The target is signal peptidase I from Bacteroides.

Target sequence: MGYIPNNKAEVRYVDNNILLRHISDSLKNGHKAVLRIKGESMYPFLRNTRDLVVLKTPCANELKPGAIFLFQWEGRYILHRLIKIKNGEYWMRGDHNRTYELVIAEDIIGIVEQVRRNGGESIINCRSLRWRVCSYCWMKSFPVHRWLLGLLNLYAGLYRNKKVK

Starting minibinder: MTEYEIEFDGGSIKMSKEAALALLRDIYEKLARQDGLEFTEEDVEASFEDLLAGRLSLYLDREAGTLEVRFPKRQ

Modelled complex:
């Protein structure tokens, strides 16, 4: 019989890197992983808590701008879009972010192949034409997007501070 | 096939039995250090069965940097 008391649904907490390290190893062995989206850095394409992503190990020909990757950066595991490749460096950025994470190919753990929404009721294949076109348009709009994100953030701050009369 | 579907926080990953046991052992070892929890290899094996059945669940908490482990009731 285990150490855990008889009368529970007992909840315990450990470092989340324990699970993420094992997920990384499993992907490296050719398996797939399903991860729940946390945070809003990939808004609007991936939403906090609502969306799940299916990850696999990327093939060399899949390390292309526009796809979304799980990668290690500064001791953390991050899920962001590859924007460009320059001088052997992979420039990653969250869809809602304006800054980049620079990594090397060795840091890239997985590629998102599928998005599951609302507990799997909506399933999006990332190879689908609609997803690829939307992803491409978002990525190619980034000079405008950067201005729009900055403008929207400024406007939202001004609007929220403005009293209703 | 020696691969199993391991579920967590509404997500999942396939792992060999050895890899899944290593994950659970790492969890138990950490709990032993921080909470004084004693465990045996029998406990790890039982938790593997519970994990496959969905009786033991894992949740990632990105804000806290923690993995929440929910253990089933046992009799």
């Amino acid at each position: 019989m285990g150490y855990i008391p008889n009368n529970k649904a007992e909840v315990r907490y450990v470092d989340n890197n324990i699970l993420l390290r094992h997920i990384s190893d499993s992907l490296k062995n050719g398996h797939k992983a399903v991860l729940r989206i946390k945070g809003e850095s990939m808004y609007p394409f991936l939403r906090n808590t609502r969306d799940l992503v299916v990850l696999k190990t990327p093939c060399a020909n899949e390390l292309k701008p526009g796809a979304i990757f799980l990668f290690q950066w500064e001791g953390r595991y991050i899920l962001h879009r590859l924007i460009k490749i320059k001088n052997g460096e992979y420039w990653m950025r969250g869809d809602h972010n304006r800054t980049y994470e620079l990594v090397i190919a060795e840091d890239i753990i997985g590629i998102v192949e599928q998005v599951r929404r609302n507990g799997g009721e909506s399933i999006i294949n990332c190879r689908s034409l609609r997803w690829r076109v939307c992803s491409y348009c978002w990525m190619k709009s980034f000079p405008v997007h950067r201005w729009l994100l900055g403008l929207l953030n400024l406007y939202a701050g001004l609007y929220r501070n403005k009293k209703v009369k | 096939m020696t691969e199993y579907e391991i579920e967590f926080d509404g997500g999942s990953i396939k792992m060999s039995k050895e890899a899944a046991l290593a994950l659970l052992r790492d969890i138990y070892e950490k709990l032993a250090r921080q909470d004084g929890l004693e465990f045996t290899e029998e406990d790890v094996e039982a938790s593997f069965e519970d994990l496959l059945a969905g009786r033991l669940s894992l949740y990632l908490d990105r804000e806290a940097g923690t993995l929440e482990v929910r253990f089933p009731k046992r009799q």

All structures here are predictions, and computation, not experiment, decides whether a change strengthens binding, weakens it or leaves it alone.

Round 1 applies Ile13→Glu/Lys14→Ser/Leu60→Asn to the binder, and the variant underperforms the starting design in silico by a wide margin. No reliable bound arrangement is predicted. In the start, Ile13 rests on target Ile23, Ser26 and Ala33, Lys14 lies against target His31 and forms backbone hydrogen bonds with Ser26 and Lys32, and Leu60 covers target Asn16 and Leu19. Placing polar groups against largely greasy surfaces is a plausible cause, though no change is tested alone. The start remains the running best.

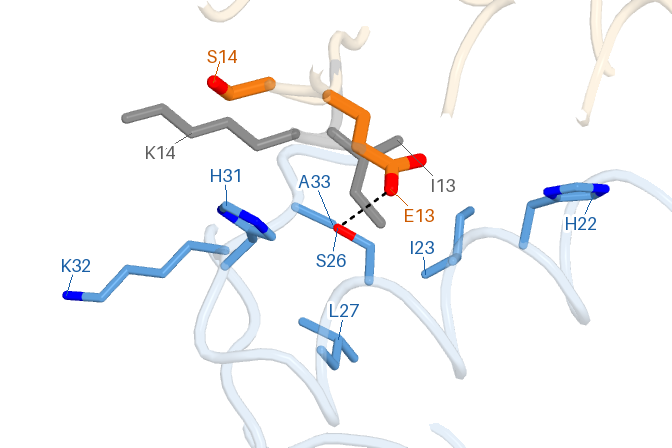
Ile13→Glu and Lys14→Ser near target Ile23, Ser26, His31 and Ala33, with old side chains in gray, new ones in orange and target residues in blue. Each close-up shows one of several predicted models, with close polar atoms joined by dashes; the discussion ignores those that don't recur across predictions.

Round 2, Leu37→Asn/Gly65→Glu, outperforms the start in silico and becomes the running best. Glu65 keeps the backbone hydrogen bond to target Asn16 and adds packing and a salt bridge with target Arg76. Asn37 gives up the leucine's contact with target Ile4 and only brushes Tyr3. Meanwhile binder Tyr28 and Asp35 engage that tyrosine, and binder Gln34 hydrogen-bonds to target Arg12. The gain could come from either site.

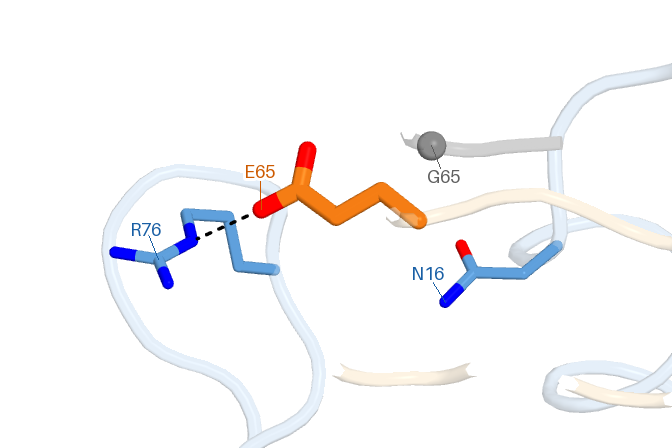
Gly65→Glu with target Asn16 and Arg76.

With Ala22→Ile/Phe39→Asp/Leu60→Ile, round 3 underperforms the running best in silico and is dropped. Ile22 makes fuller contact with target His22, but Asp39 loses the phenylalanine's light touch on target Tyr3. Ile60, which branches closer to the backbone, reaches only target Leu19, where leucine also covered Asn16 and Leu20. The recently gained contacts of binder Tyr28, Gln34 and Asp35 disappear too, and these losses probably outweigh the added packing.

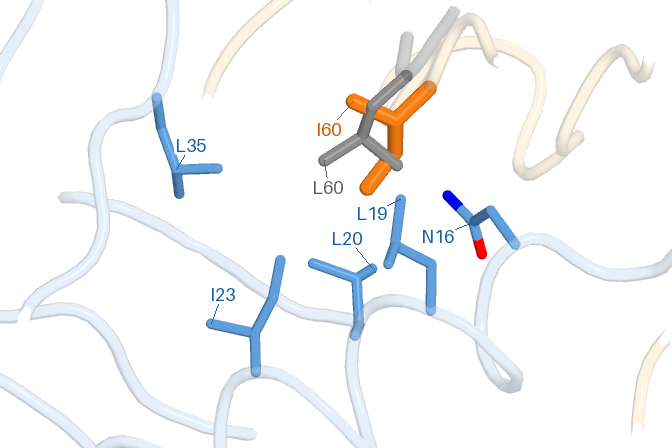
Leu60→Ile with target Asn16, Leu19 and Leu20.

Round 4 tries Arg74→Ile and comes out level in silico. The binder's loop arginine lies against target Ile4, whereas isoleucine merely grazes Tyr3, Ile4 and Asn6. This peripheral contact seems to matter little, and Arg74 stays.

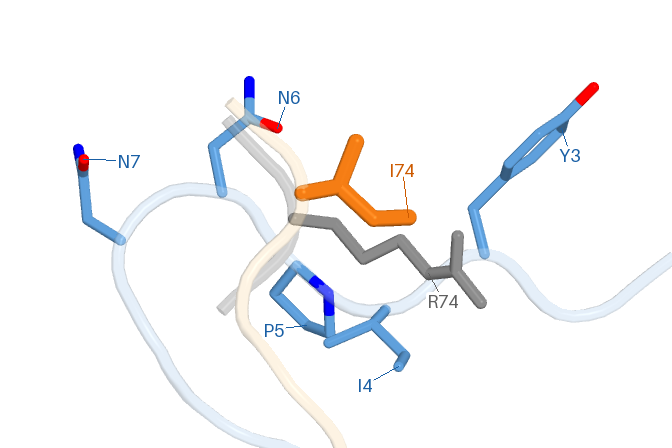
Arg74→Ile beside target Tyr3, Ile4 and Asn6.

In round 5, Ile13→Val outperforms the running best in silico and is carried forward. On the binder's second strand, isoleucine contacts target Ser26 and Ala33, while valine contacts Ile23 and Ala33. Valine is just as suited to a strand and one carbon smaller, so it may sit more comfortably between the target's helix and sheet.

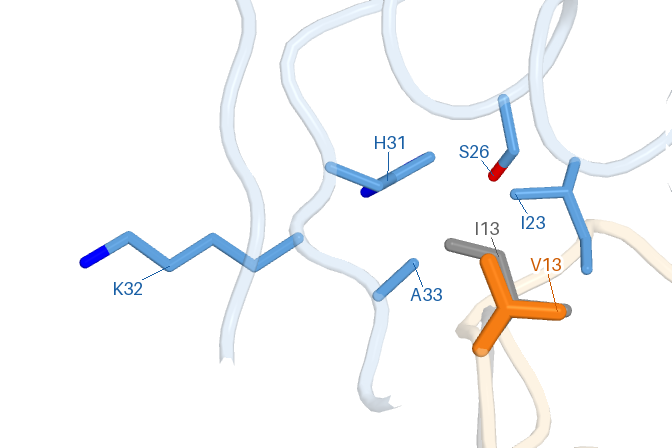
Ile13→Val with target Ile23, Ser26 and Ala33.

Ala22→Gly/Ser47→Pro makes no clear difference in silico in round 6 and is not kept. Binder position 22 skims target His22 with either residue, and position 47 stays off the interface, although binder Glu63 picks up a contact with target Lys38. Glycine and proline both tend to destabilize helices, so a tie is little reason to adopt them.

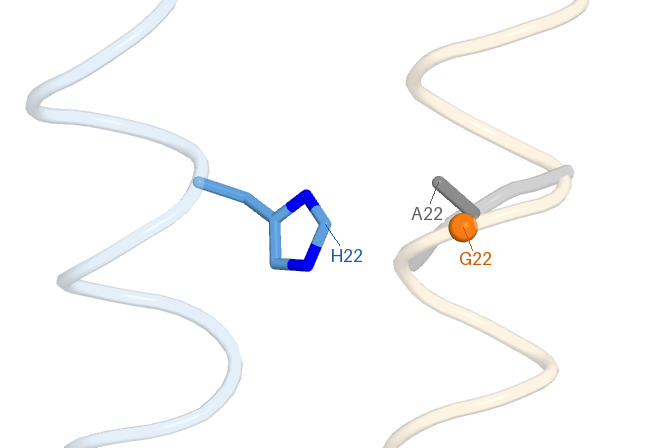
Ala22→Gly beside target His22.

Round 7 brings Glu68→Asp/Val69→Ile, which underperforms in silico and is set aside. Both lie on the binder's fourth strand, which pairs with a target strand. Asp68 still lies against target Val11 and Tyr13 but lacks the glutamate's hydrogen bond to Tyr13, presumably because it is shorter. Ile69 keeps the backbone pairing with target Arg12 and adds contact with Val14, while binder Arg62 leaves target Leu20. Lost reach at 68 or extra bulk at 69 could be responsible.

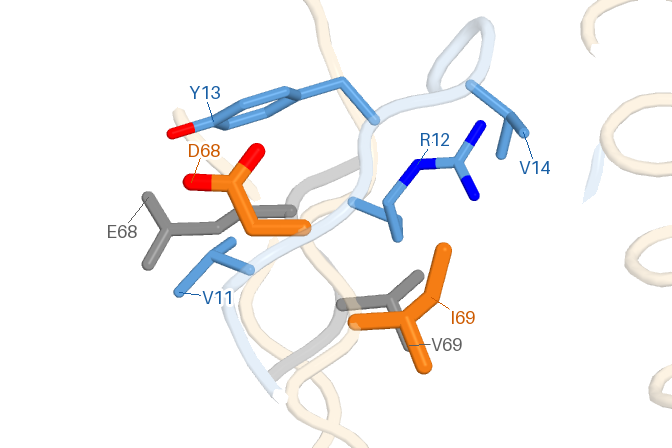
Glu68→Asp and Val69→Ile along target Val11, Arg12, Tyr13 and Val14.

Glu18→Ala, in round 8, matches the running best in silico. Neither side chain on this part of the binder's first helix makes lasting contact with the target. Binder Glu63 again meets target Lys38 without evident benefit, and Glu18 is retained.

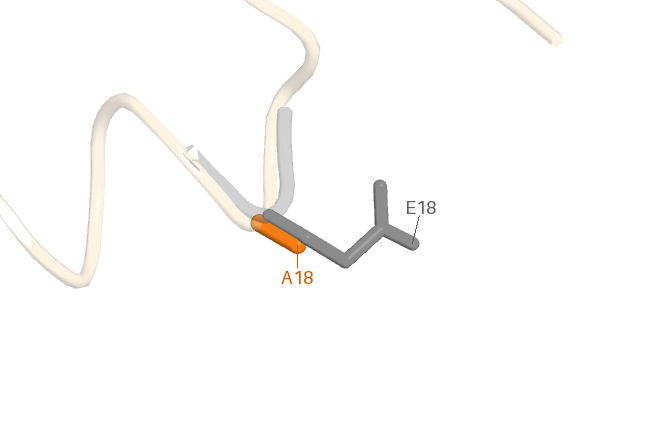
Glu18→Ala, with no target residue near enough to show.

Round 9 combines Phe8→Tyr/Ser12→His/Lys14→Pro and outperforms the running best in silico, so all three carry forward. Tyr8 preserves the ring's packing on target Leu19, Ile23 and Leu35, and its hydroxyl can account for a new hydrogen bond to the backbone of target Val34. His12 keeps the strand pairing with Val34 and now also rests against it. Pro14 maintains the lysine's contacts with target Ser26 and His31, and binder Arg74 regains target Ile4. The closer fit around Val34 is a likely explanation, but the contributions cannot be separated.

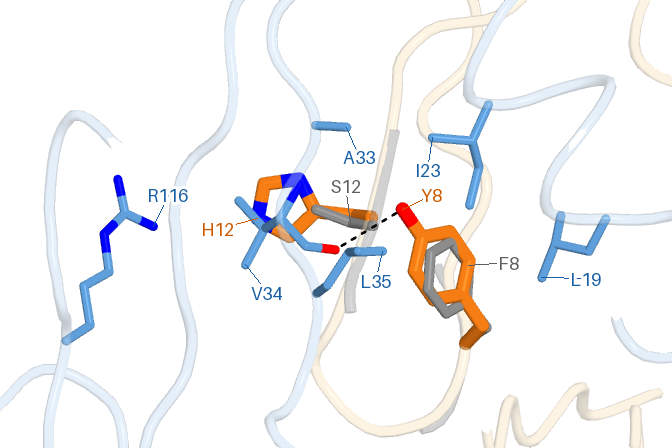
Phe8→Tyr and Ser12→His with target Leu19, Ile23, Val34 and Leu35.

For round 10, Pro14→Lys/Arg62→Gln/Glu65→Gly performs about as well in silico, leaving the running best in place. Lys14 makes the same contacts as proline. Gln62 trades target Leu20 for Lys38 and a hydrogen bond to the Arg36 backbone. Gly65 loses target Arg76 but keeps its backbone bond to Asn16, which binder Asp61 now also engages. Neither Pro14 nor the Arg76 salt bridge appears essential, though the new contacts may be compensating.

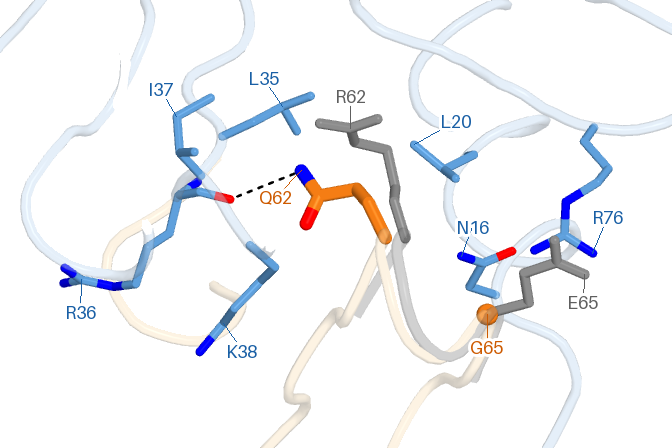
Arg62→Gln and Glu65→Gly with target Asn16, Leu20, Arg36, Lys38 and Arg76.

Round 11, Val13→Ala/Gln34→Ser, also ties in silico and is not adopted. Ala13 still touches target Ala33, by now the valine's only steady partner. The short Ser34 gives up the hydrogen bonds to target Arg12 and the Tyr13 backbone, and binder Lys30 slips off target Val14. The tie suggests that a small nonpolar residue suffices at 13 and that Gln34's bonds are dispensable here.

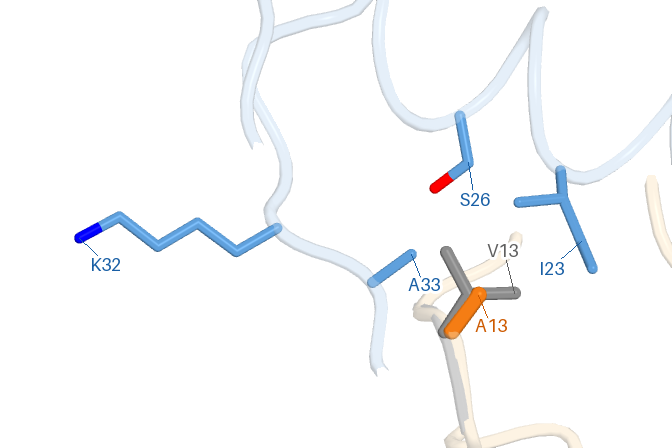
Val13→Ala near target Ile23, Ser26 and Ala33.

The charge reversal Glu38→Lys in round 12 leaves in silico performance essentially unchanged. Either side chain on this binder loop only grazes target Tyr3, so charge probably has little to act on. Glu38 stays.

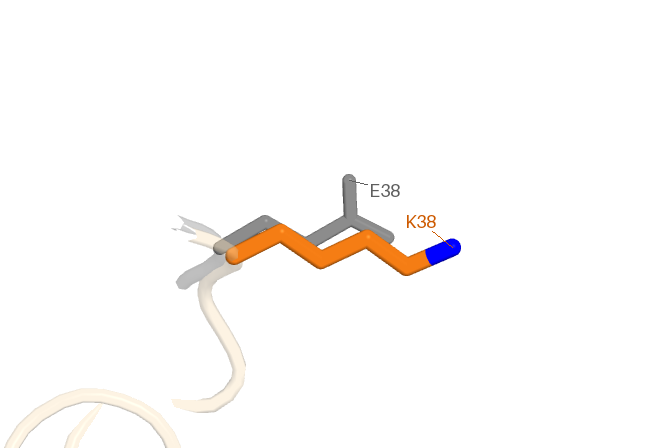
Glu38→Lys, with no target residue within drawing range.

Round 13 tests Lys73→Thr, which neither outperforms nor underperforms in silico. Where the binder's loop lysine has no stable partner, threonine touches target Asn7 and hydrogen-bonds to its backbone. However, binder Tyr28 and Asn37 lose their packing on target Tyr3. Gain and loss may cancel, and the change is not kept.

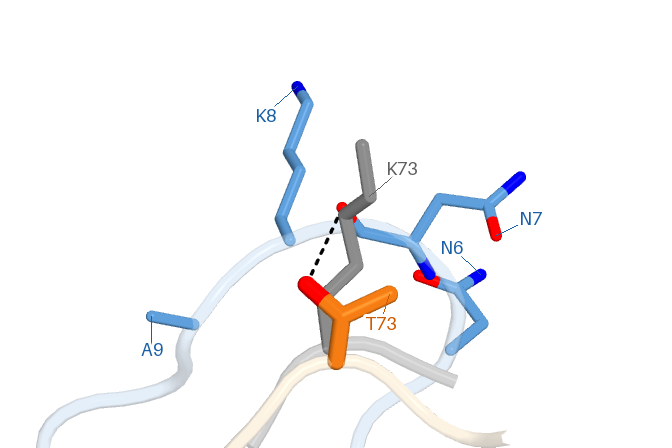
Lys73→Thr beside target Asn7.

In round 14, Asp9→Glu/Val13→Ile/Tyr28→Arg underperforms heavily in silico and is discarded. The binder's loop Asp9 forms salt bridges with target Arg36 and Lys38 and a backbone hydrogen bond with Arg36. Glu9 holds none of these despite its identical charge, although binder Gly10 now pairs with Arg36. Arg28 abandons target Tyr3, as do binder Asp35 and Asn37, and binder Gln34 loses target Arg12. Ile13 contacts target Ile23, Ser26 and Ala33 as it did in the start. Isoleucine trailed valine in round 5, but the larger drop here probably also reflects the losses at 9 and 28.

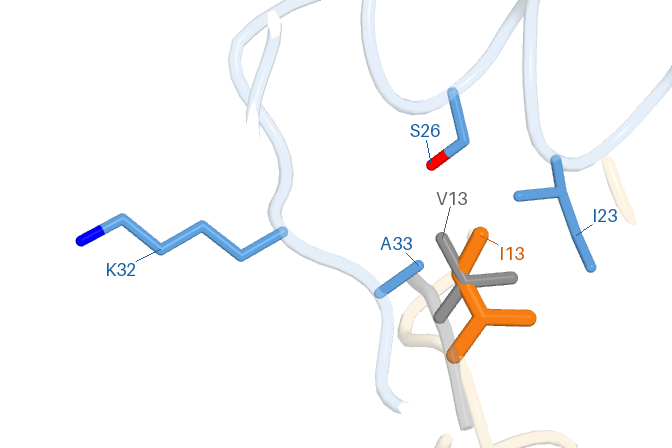
Val13→Ile with target Ile23, Ser26 and Ala33.

Round 15 makes Asp9→Gln/Asp35→Gln, and the result underperforms sharply in silico, so both aspartates stay. Gln9 retains the backbone bond to target Arg36 but, being neutral, cannot form salt bridges with Arg36 and Lys38. On the binder's first helix, Gln35 loses the hydrogen bond to target Tyr3 and the salt bridge with Arg12, which it now only brushes. Neighbouring binder Gln34 and Asn37 lose their contacts as well. Charge pairing at one or both sites appears important.

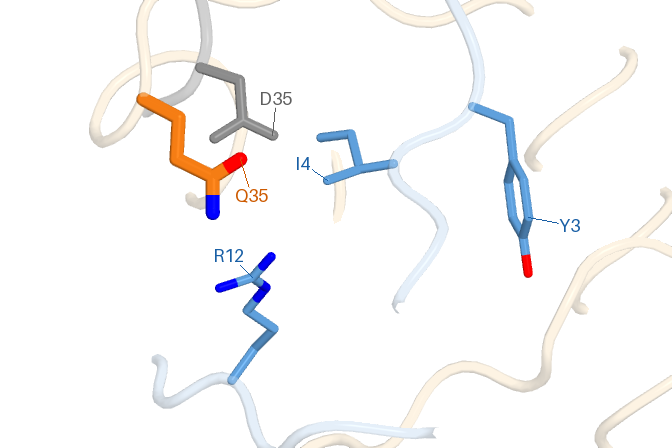
Asp35→Gln with target Tyr3 and Arg12.

Glu68→Gln/Lys73→Glu/Gln75→Val holds even in silico in round 16 and is not carried forward. Gln68 reproduces the glutamate's packing on target Val11 and Tyr13 and its hydrogen bond to Tyr13. Read alongside round 7, this suggests that length matters more than charge at 68. Glu73 just reaches target Lys8 and Ala9, position 75 remains uninvolved, and binder Asp61 lets go of target Lys38.

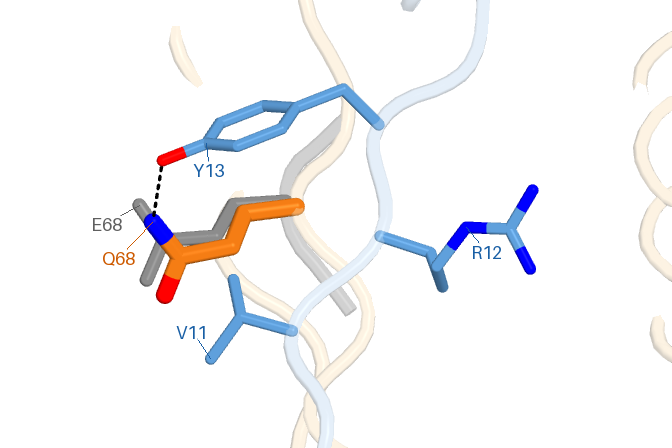
Glu68→Gln with target Val11 and Tyr13.

Round 17, Asp43→Ser/Glu63→Ser/Glu65→His, is on a par with the running best in silico and does not replace it. Ser43, on the binder's second helix, keeps only faint contact with target Gly2 and Tyr3. Ser63 still touches target Lys38 but loses Gly39. His65 preserves the backbone bond to target Asn16 and lies against Arg76 without a salt bridge, while binder Asp61 and Leu67 gain contacts with Asn16. These three acids seem far more replaceable than the pair changed in round 15.

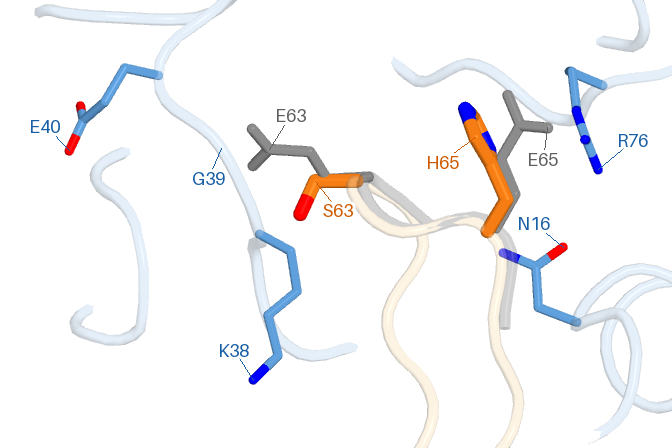
Glu65→His and Glu63→Ser with target Asn16, Lys38, Gly39 and Arg76.

With Met15→His/Val69→Glu, round 18 underperforms severely in silico and is rejected. The prediction yields no dependable complex. In the running best, Met15 rests on target His22 and Val69 pairs through its backbone with target Arg12. Glutamate favors a strand less than valine does, and histidine is more polar and less flexible than methionine, so either could disturb the fold or the interface.

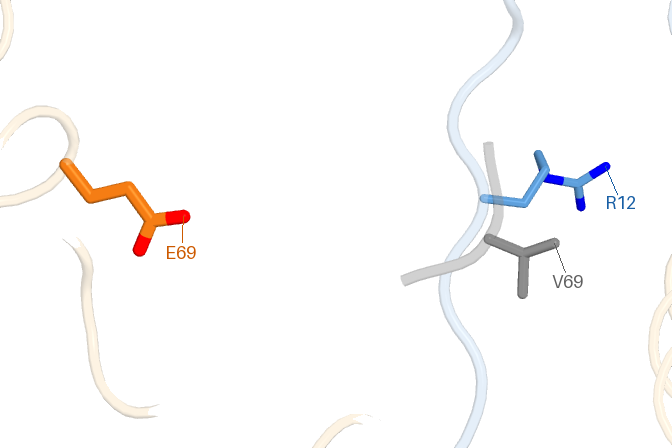
Val69→Glu near target Arg12, with the variant superimposed on the earlier design's pose.

In round 19, Tyr8→Leu underperforms in silico, and the tyrosine is retained. Leucine reaches target Leu19 but loses Ile23, Leu35 and the hydrogen bond to the Val34 backbone. Binder Val13 gains contact with target Ile23, while binder Asp61 loses target Lys38. Since phenylalanine also spanned this hydrophobic patch, an aromatic ring's breadth is probably what the site needs.

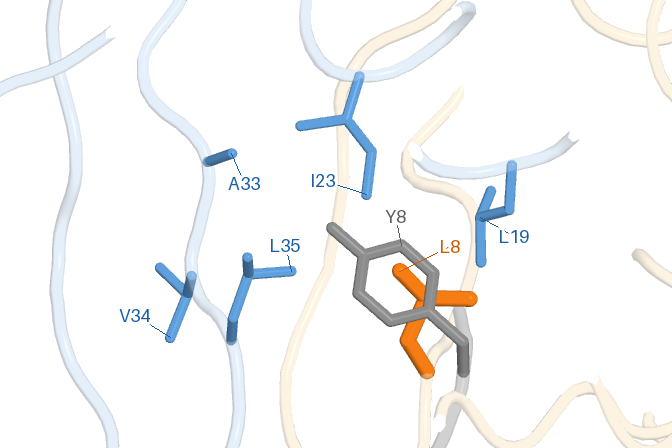
Tyr8→Leu with target Leu19, Ile23, Val34 and Leu35.

The best design overall is the one from round 9, carrying Phe8→Tyr/Ser12→His/Ile13→Val/Lys14→Pro/Leu37→Asn/Gly65→Glu. It outperforms the start in silico by a large margin, and its interface is predicted with confidence.

Final minibinder: MTEYEIEYDGGHVPMSKEAALALLRDIYEKLARQDGNEFTEEDVEASFEDLLAGRLSLYLDREAETLEVRFPKRQ

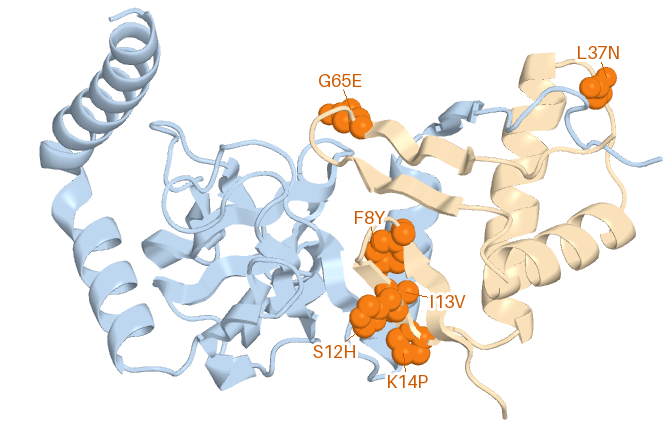
The whole final complex, with the target in pale blue, the binder in pale orange and side chains that differ from the start as orange spheres.

The predictions favor a binder that pairs its backbone with two target segments: Glu10 to Asn16, through binder positions 65, 67, 69 and 71, and the strand around Val34, through position 12. They favor nonpolar cover for the target's helix and the adjoining sheet, with an aromatic ring at binder position 8, preferably tyrosine, and a small residue such as valine at 13. These two positions have direct support from single changes. Binder Leu23 and Leu60 complete the cover of target Leu19, and Met15 and Asp26 meet target His22, though Leu23 and Asp26 are never varied.

Evidence from combined changes favors keeping binder Asp9 against target Arg36 and Lys38, Asp35 against target Arg12 and Tyr3, and Tyr28 on that same tyrosine. Binder position 68 appears to need the reach of glutamate or glutamine to hydrogen-bond with target Tyr13. Positions 18, 38, 73 and 74 tolerate the substitutions tried, and the salt bridge to target Arg76 looks optional. For predicted binding, the things to avoid are replacing the ring at 8 with leucine, lengthening or neutralizing the aspartates at 9 and 35, and putting polar or charged side chains at 13, 15, 60 or 69.